Researcher: The target is a bacterial cupin: MLRKPLPLRTVWVMDLPEQLHSKCVYIAGEGEYLWYAAMCCPCGCGATLHMSLMPEGSPRWHLTEGLDGTISLHPSVWRTVDCRSHFFLQKGLIHWCSNN

The starting minibinder is: MKEVTAVVISNKKGKLSRKSYKLKLVEVKKDGDKLIYLLIDKDGNRYKAIAKEKNPYPNDLKADDSDKPDELVSIKFFDSKGELLGRAVLLIKQ

Here is the predicted structure of the unmutated complex.
Amino acid sequence: MLRKPLPLRTVWVMDLPEQLHSKCVYIAGEGEYLWYAAMCCPCGCGATLHMSLMPEGSPRWHLTEGLDGTISLHPSVWRTVDCRSHFFLQKGLIHWCSNN
Amino acid sequence: MKEVTAVVISNKKGKLSRKSYKLKLVEVKKDGDKLIYLLIDKDGNRYKAIAKEKNPYPNDLKADDSDKPDELVSIKFFDSKGELLGRAVLLIKQ
Repeated sequence: MLRKPLPLRTVWVMDLPEQLHSKCVYIAGEGEYLWYAAMCCPCGCGATLHMSLMPEGSPRWHLTEGLDGTISLHPSVWRTVDCRSHFFLQKGLIHWCSNN
Repeated sequence: MKEVTAVVISNKKGKLSRKSYKLKLVEVKKDGDKLIYLLIDKDGNRYKAIAKEKNPYPNDLKADDSDKPDELVSIKFFDSKGELLGRAVLLIKQ
């Protein structure tokens, strides 16, 4: 029933590449200023997701970096259209949520 | 007019600075493979943001408490005289 957690490799960039690798989460920023996280939707639908890390954003996410270099985003990511994927990114792993 | 916050990072000889602009979106024009955002602040100052049409999906995500996610656009940001102010992300209120 539940999907397996999916590992993602973290890539720190100044500019987002034109094509995102499906197994990566990209953290875009310049120097100490982080703008957003980007990734292919982990369900495989082909969508590209952007999650604002800026305090000005609505919604916005908080990034935590672990000692092993993996990242976590808080709160969950919940698409309101199309595949309606709902998941947490915790310590580099995608953890799926139930949509109730 | 939609509300826009432009978060601008300027890099002058390696010195980074950050400034947020509270703006209204006047118009979006397409020029070839580029999108041109025409923006105005509360004092009537005009700004232009130029992006490649590389963000084909507006943000449709929500955090626990948000019903209307911002649309994110990564861009080059200019004043009315055409001077580059920096690289920016526009947060466009849906």

Where do they meet?

Modeller: The binder's strands cover target Y33, W35, Y36 and M54, a hydrophobic patch flanked by acidic D15, E30 and E56. A long binder loop runs past target S58 and P59 and pairs with the backbone of W78 and T80. All structures and binding effects here are computed, not measured.

Researcher: Each trial mutates the reference, the best binder so far. The first changes T to I at position 5 and P to R at 69, which touch target E56 and P59 respectively. Is the variant predicted to bind worse?

Modeller: No, far better, and it becomes the reference. I5 still touches target E56, while R69 hydrogen-bonds to the backbone of E56 and S58. These bonds may anchor the loop, though neither mutation is tested alone.

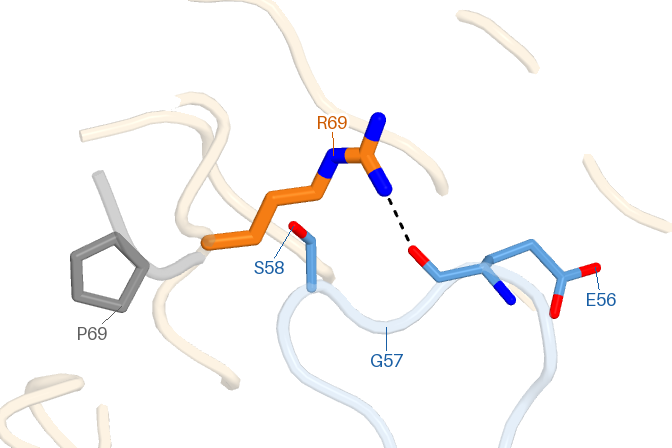
P to R at position 69, overlaid on the new pose, with the old side chain gray, the new orange, and target E56, G57 and S58 blue. The close-ups each come from a single predicted structure, whose polar contacts are dashed; only those that persist from model to model count as bonds in the text.

Researcher: Next come Y to F at position 57, E to Q at 71 and R to K at 87. Y57 touches target H50, E71 bonds to H50 and S52, and R87 to M14, D15 and E30. Does the modelled complex tighten or loosen?

Modeller: It tightens, and all three carry forward. F57 packs against target Y36 and H50, Q71 has no lasting contact, and K87 pairs with D15 and rests on W35. Better aromatic packing may outweigh the lost polar bonds.

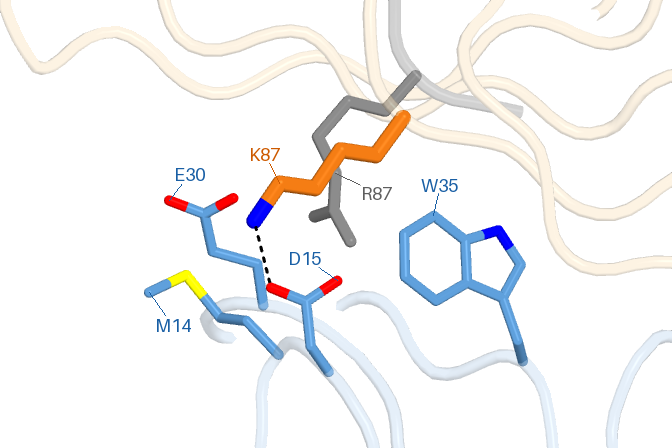
R to K at position 87, beside target M14, D15, E30 and W35.

Researcher: K13 has no stable target contact, and E53 only grazes target L16. Are K to N at position 13 and E to V at 53 likely to strengthen binding?

Modeller: No, they are predicted to weaken it greatly. Neither new residue engages the target. Binder N11 loses its bond to target E30, but the contacts hardly explain so large a drop.

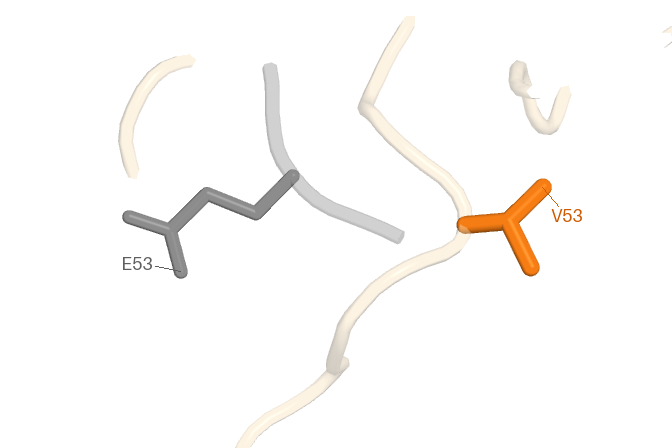
E to V at position 53, overlaid on the new pose, with no target residue close enough to draw.

Researcher: Take I to K at position 5, R to L at 18, D to L at 70 and K to V at 87. I5 touches target E56, D70 bonds to S58, and R18 and K87 form salt bridges with E56 and D15. Does this strengthen the binder's hold?

Modeller: No, predicted binding gets far weaker, and the binder cannot be placed reliably. Removing partners for the target's acidic rim is a plausible cause.

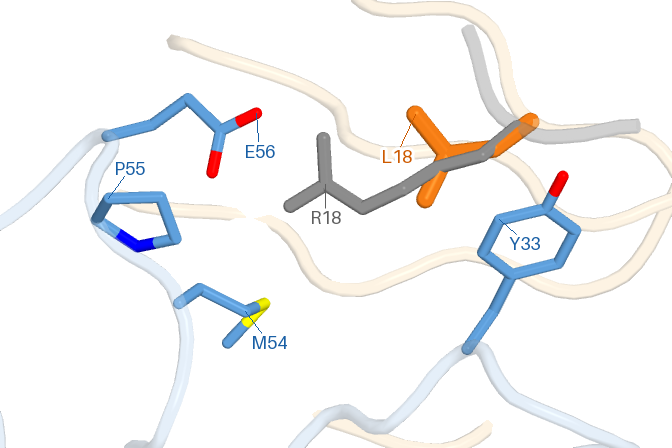
R to L at position 18, overlaid on the earlier pose near target Y33 and E56.

Researcher: Consider R to H at position 18, K to V at 68 and A to W at 88. R18 contacts target Y33 and E56, K68 brushes S58 and P59, and A88 brushes W35. Is the predicted effect on affinity positive, negative or null?

Modeller: Strongly negative, with no trustworthy pose. Losing arginine's charge or accommodating a bulky tryptophan could be responsible.

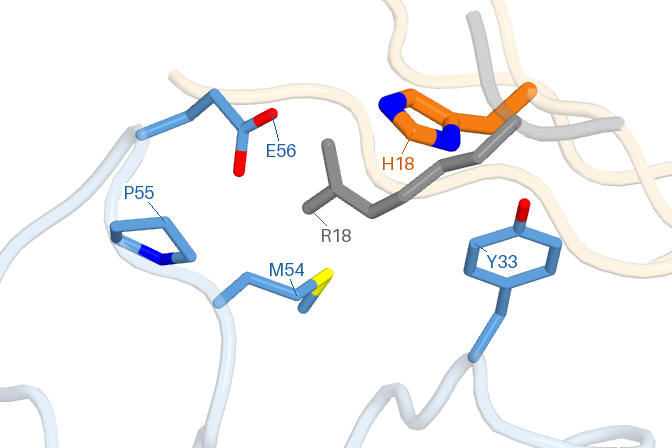
R to H at position 18, overlaid on the earlier pose near target Y33 and E56.

Researcher: Now I to L at position 9, K to N at 13, P to V at 56 and I to A at 75. Only I9 steadily touches the target, at Y33 and W35. Is predicted binding worse than the reference's?

Modeller: No, it's better, and this becomes the reference. L9 additionally reaches target G29 and E30. Binder K54 gains a salt bridge to target E18 as binder K52 loses one to D15. Broader packing may help, though the credit is shared. N13's presence here suggests that V53 caused the earlier drop.

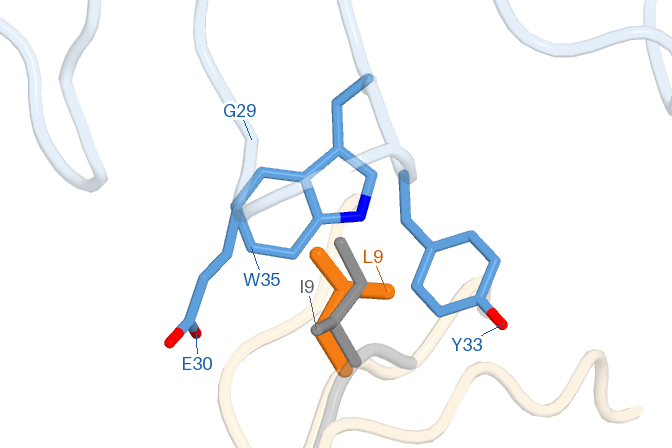
I to L at position 9, beside target G29, E30, Y33 and W35.

Researcher: What about L to R at position 16, S to K at 20 and R to G at 69? L16 lies against target E30 and Y33, S20 bonds to E56, and R69 now bonds to T80. Does the modelled complex tighten or loosen?

Modeller: Neither, so the reference stays. R16 gains a salt bridge to target E32, perhaps offsetting the hydrogen bonds that K20 and G69 lack.

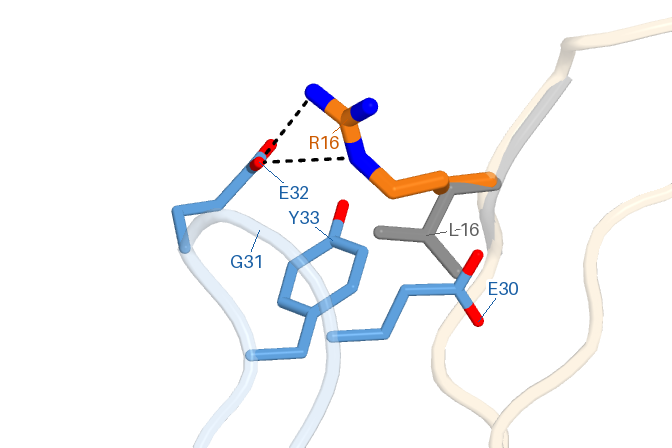
L to R at position 16, beside target E30, G31, E32 and Y33.

Researcher: Next are L to K at position 9, R to H at 18, F to Y at 57 and D to L at 64. L9 covers target Y33 and W35, R18 pairs with E56, F57 touches Y36 and H50, and D64 grazes P75. Is stronger binding likely?

Modeller: No, it is expected to weaken. K9 bonds to the target backbone and Y57 to target Y36, but H18 keeps only Y33. Histidine is mostly uncharged, and the missing salt bridge may outweigh those gains.

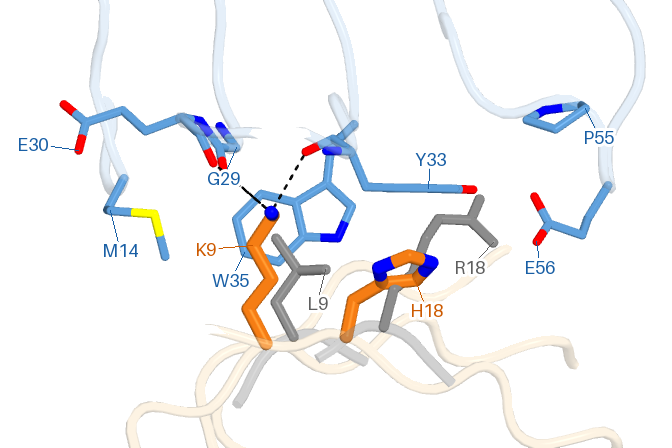
L to K at position 9 and R to H at 18, near target E30, Y33, W35 and E56.

Researcher: Try R to V at position 18, D to N at 64 and R to W at 69, currently beside target E56, P75 and T80 respectively. Does the hold strengthen?

Modeller: No, predicted binding gets weaker. V18 touches target Y33, N64 meets P75, and W69 leans on P59. This packing probably cannot replace the arginines' bonds to E56 and T80.

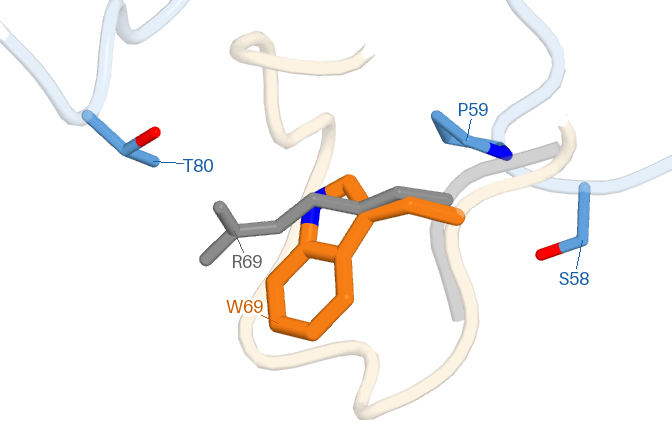
R to W at position 69, near target S58, P59 and T80.

Researcher: Now V to I at position 7, S to F at 17, D to Y at 60 and R to K at 69. V7 contacts target W35, M54 and E56, S17 skims Y33, D60 pairs with R79, and both D60 and R69 bond to T80. Is the computed effect positive, negative or null?

Modeller: Null, so the reference stands. I7 and F17 behave like their predecessors, and K69 still bonds to target T80. Y60 loses the salt bridge but keeps the backbone bonds to T80, which may matter more.

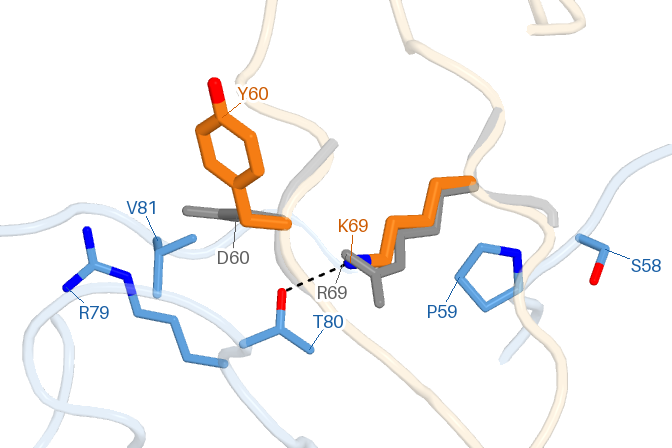
D to Y at position 60 and R to K at 69, near target R79, T80 and V81.

Researcher: Consider K to Y at position 62, D to H at 70 and A to I at 88. K62 contacts target W78 and T80, D70 bonds to S58, and A88 grazes W35. Is predicted binding worse?

Modeller: Yes, far worse. Y62 and H70 preserve the hydrogen bonds, and I88 stays marginal. Binder V7 loses its backbone bond to target W35, hinting at a shifted fit, but the size of the loss is unexplained.

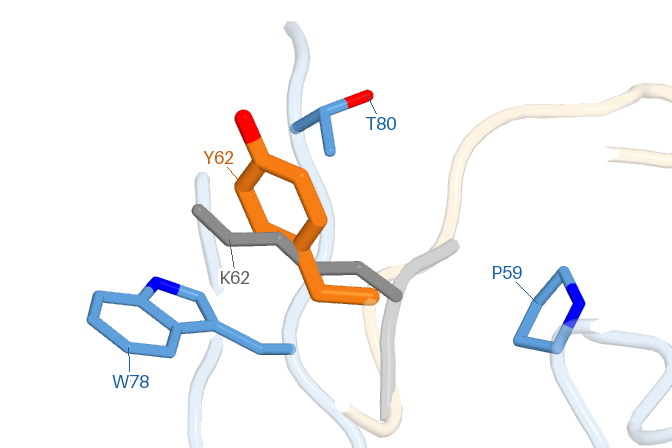
K to Y at position 62, beside target P59, W78 and T80.

Researcher: A63 touches target W61 and P75, and L72 touches Y36, S52 and M54. Do A to R at position 63 and L to P at 72 tighten or loosen the modelled complex?

Modeller: They loosen it. R63 reaches target P59 and the R60 backbone but leaves W61, and P72 touches only H50. Proline probably costs packing and disturbs the strand.

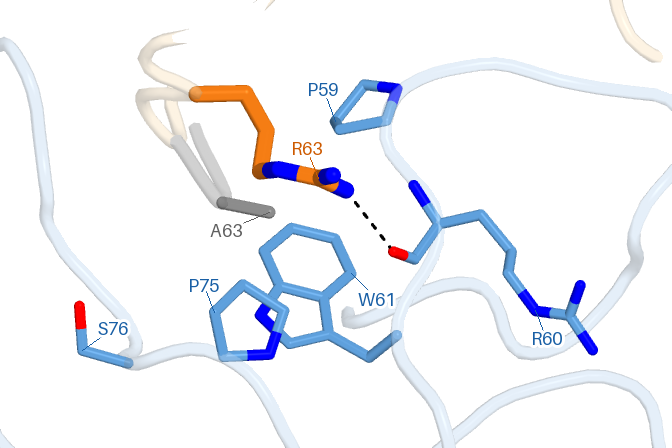
A to R at position 63, near target P59, R60, W61 and P75.

Researcher: Take L to I at position 9, R to K at 46 and F to Y at 57. L9 touches target G29, E30, Y33 and W35, R46 has no regular partner, and F57 touches Y36 and H50. Is stronger binding likely?

Modeller: No, the prediction is neutral, and nothing carries forward. I9 gives up target G29 and E30, while Y57 adds a hydrogen bond to Y36. These effects may be small or may cancel.

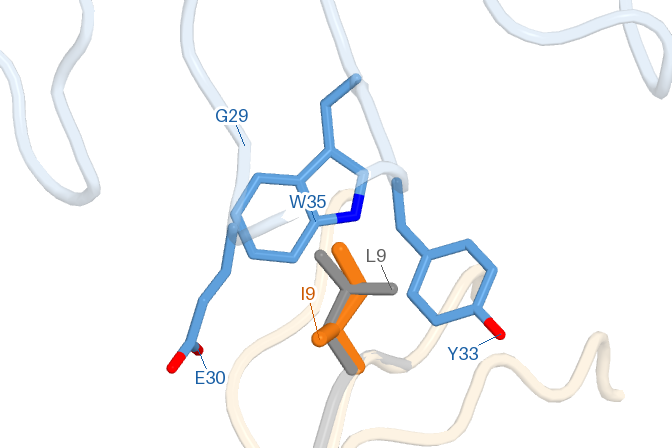
L to I at position 9, beside target G29, E30, Y33 and W35.

Researcher: Now L to I at position 9, L to P at 16, L to F at 61 and V to I at 89. L9, L16 and V89 cover the aromatic patch, while L61 nestles among target L49, M51, W61, V77 and R79. Does the hold strengthen?

Modeller: No, modelled binding weakens. I9, P16 and I89 keep most contacts, F61 trades target L49 for H50, and binder V7 leaves target W35. Phenylalanine may fit the pocket poorly, or proline may distort its strand.

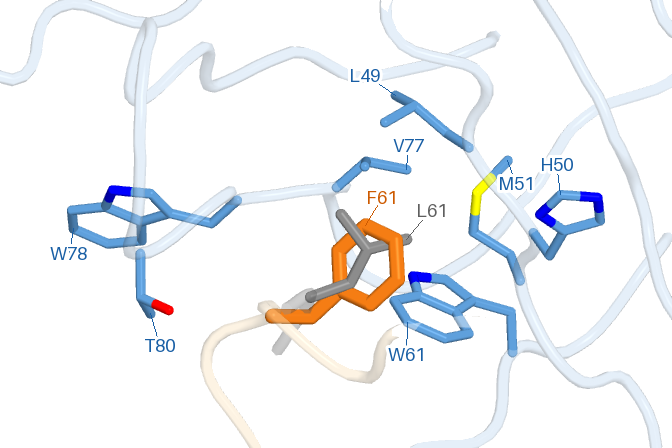
L to F at position 61, among target L49, H50, M51, W61 and V77.

Researcher: Next are L to F at position 16, F to Y at 57 and D to E at 70. L16 touches target E30 and Y33, F57 touches Y36 and H50, and D70 bonds to S58. Is the predicted effect positive, negative or null?

Modeller: Negative. F16 adds target G31, Y57 bonds to Y36, and E70 adds G57, yet binder V7 and N11 lose hydrogen bonds. The larger side chains may nudge the first strand out of place.

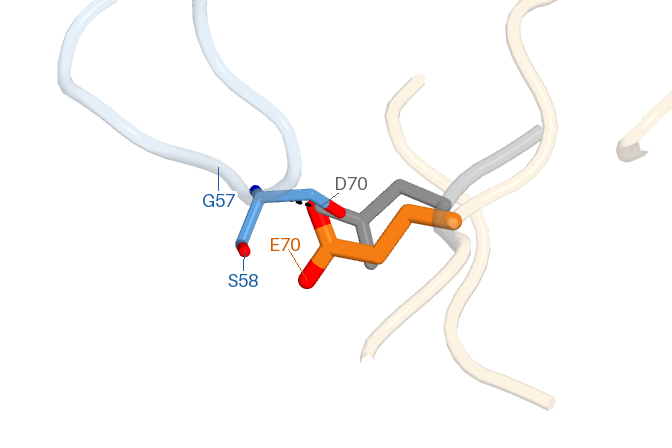
D to E at position 70, beside target G57 and S58.

Researcher: What of just L to I at position 9 and F to Y at 57, where L9 spans target G29, E30, Y33 and W35 and F57 meets Y36 and H50? Is predicted binding worse?

Modeller: No, it's comparable, and the reference remains. Again I9 covers less and Y57 bonds to target Y36. The earlier mutation at binder position 46 therefore seems immaterial.

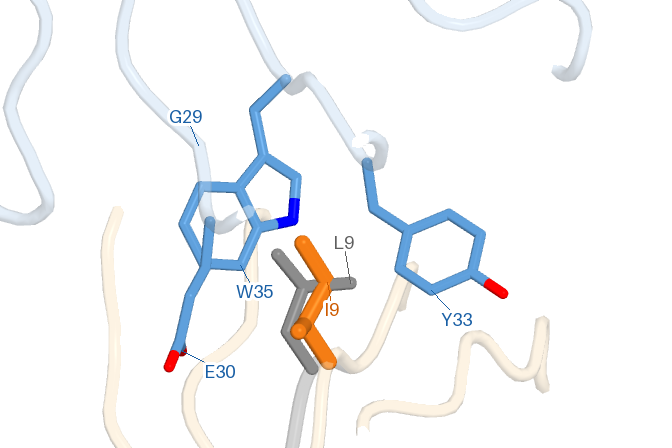
L to I at position 9, near target G29, E30, Y33 and W35.

Researcher: Try A to L at position 63, beside target W61 and P75, and L to I at 72, beside target Y36, S52 and M54. Does the modelled complex tighten or loosen?

Modeller: It loosens. L63 adds target P59, but I72 retains only S52. As with the arginine and proline pair, crowding at 63 or lost leucine packing at 72 could explain it.

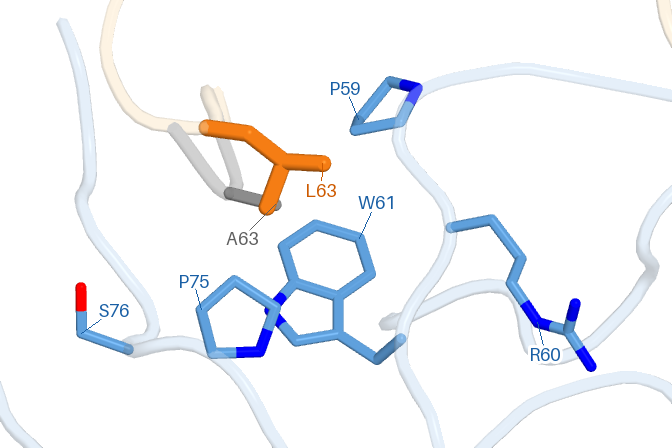
A to L at position 63, near target P59, W61 and P75.

Researcher: L9 reaches from target G29 to W35, and R18 contacts Y33 and E56. Are L to Y at position 9 and R to Y at 18 likely to strengthen binding?

Modeller: No, weaker binding is predicted. Y9 touches only target Y33 and W35, and Y18 replaces the E56 salt bridge with a hydrogen bond, probably a poorer substitute.

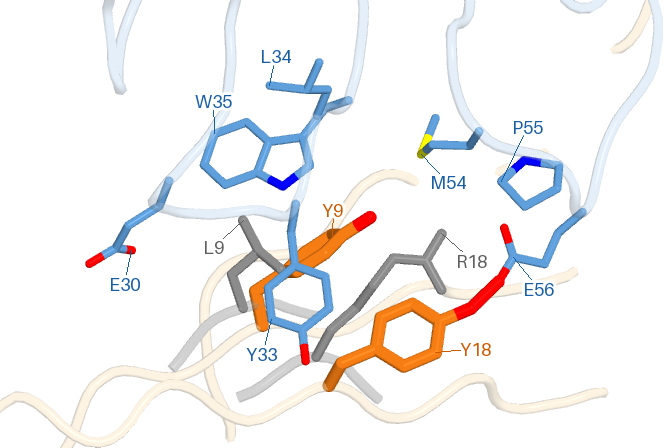
L to Y at position 9 and R to Y at 18, near target E30, Y33, W35 and E56.

Researcher: Which design is best overall?

Modeller: The sixth trial's, which includes the first two trials' mutations. Its interface is confidently modelled, and it is predicted to bind far better than the start: MKEVIAVVLSNKNGKLSRKSYKLKLVEVKKDGDKLIYLLIDKDGNRYKAIAKEKNVFPNDLKADDSDKRDQLVSAKFFDSKGELLGKAVLLIKQ

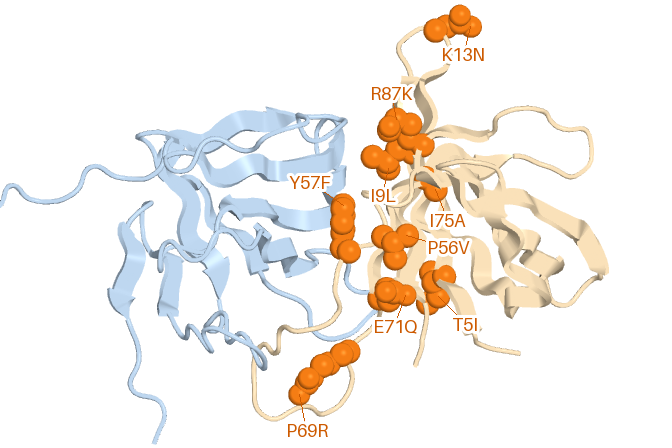
The final complex, with the target pale blue, the binder pale orange and side chains differing from the start as orange spheres.

Researcher: What does this target want from a binder?

Modeller: The predictions favor hydrophobic side chains over target Y33, W35, Y36 and M54, supplied by binder V7, L9, F57, L72, V89 and L91, with isoleucine at 9 and tyrosine at 57 tolerated together. Around these, they favor positive charges: binder R18, K54 and K87 facing target E56, E18 and D15. In the binder's loop, L61 fills a hydrophobic pocket, A63 stays small, and D60, K62 and D70 pair with the target backbone. Position 69 accepts several residues.

Because mutations come in groups, the cautions are inferences. The predictions argue against replacing binder R18 or L72, putting proline in strands, and enlarging positions 61, 63, 70 or 88. They also favor keeping binder V7's backbone bond to target W35, which many weaker variants lose even while gaining contacts elsewhere.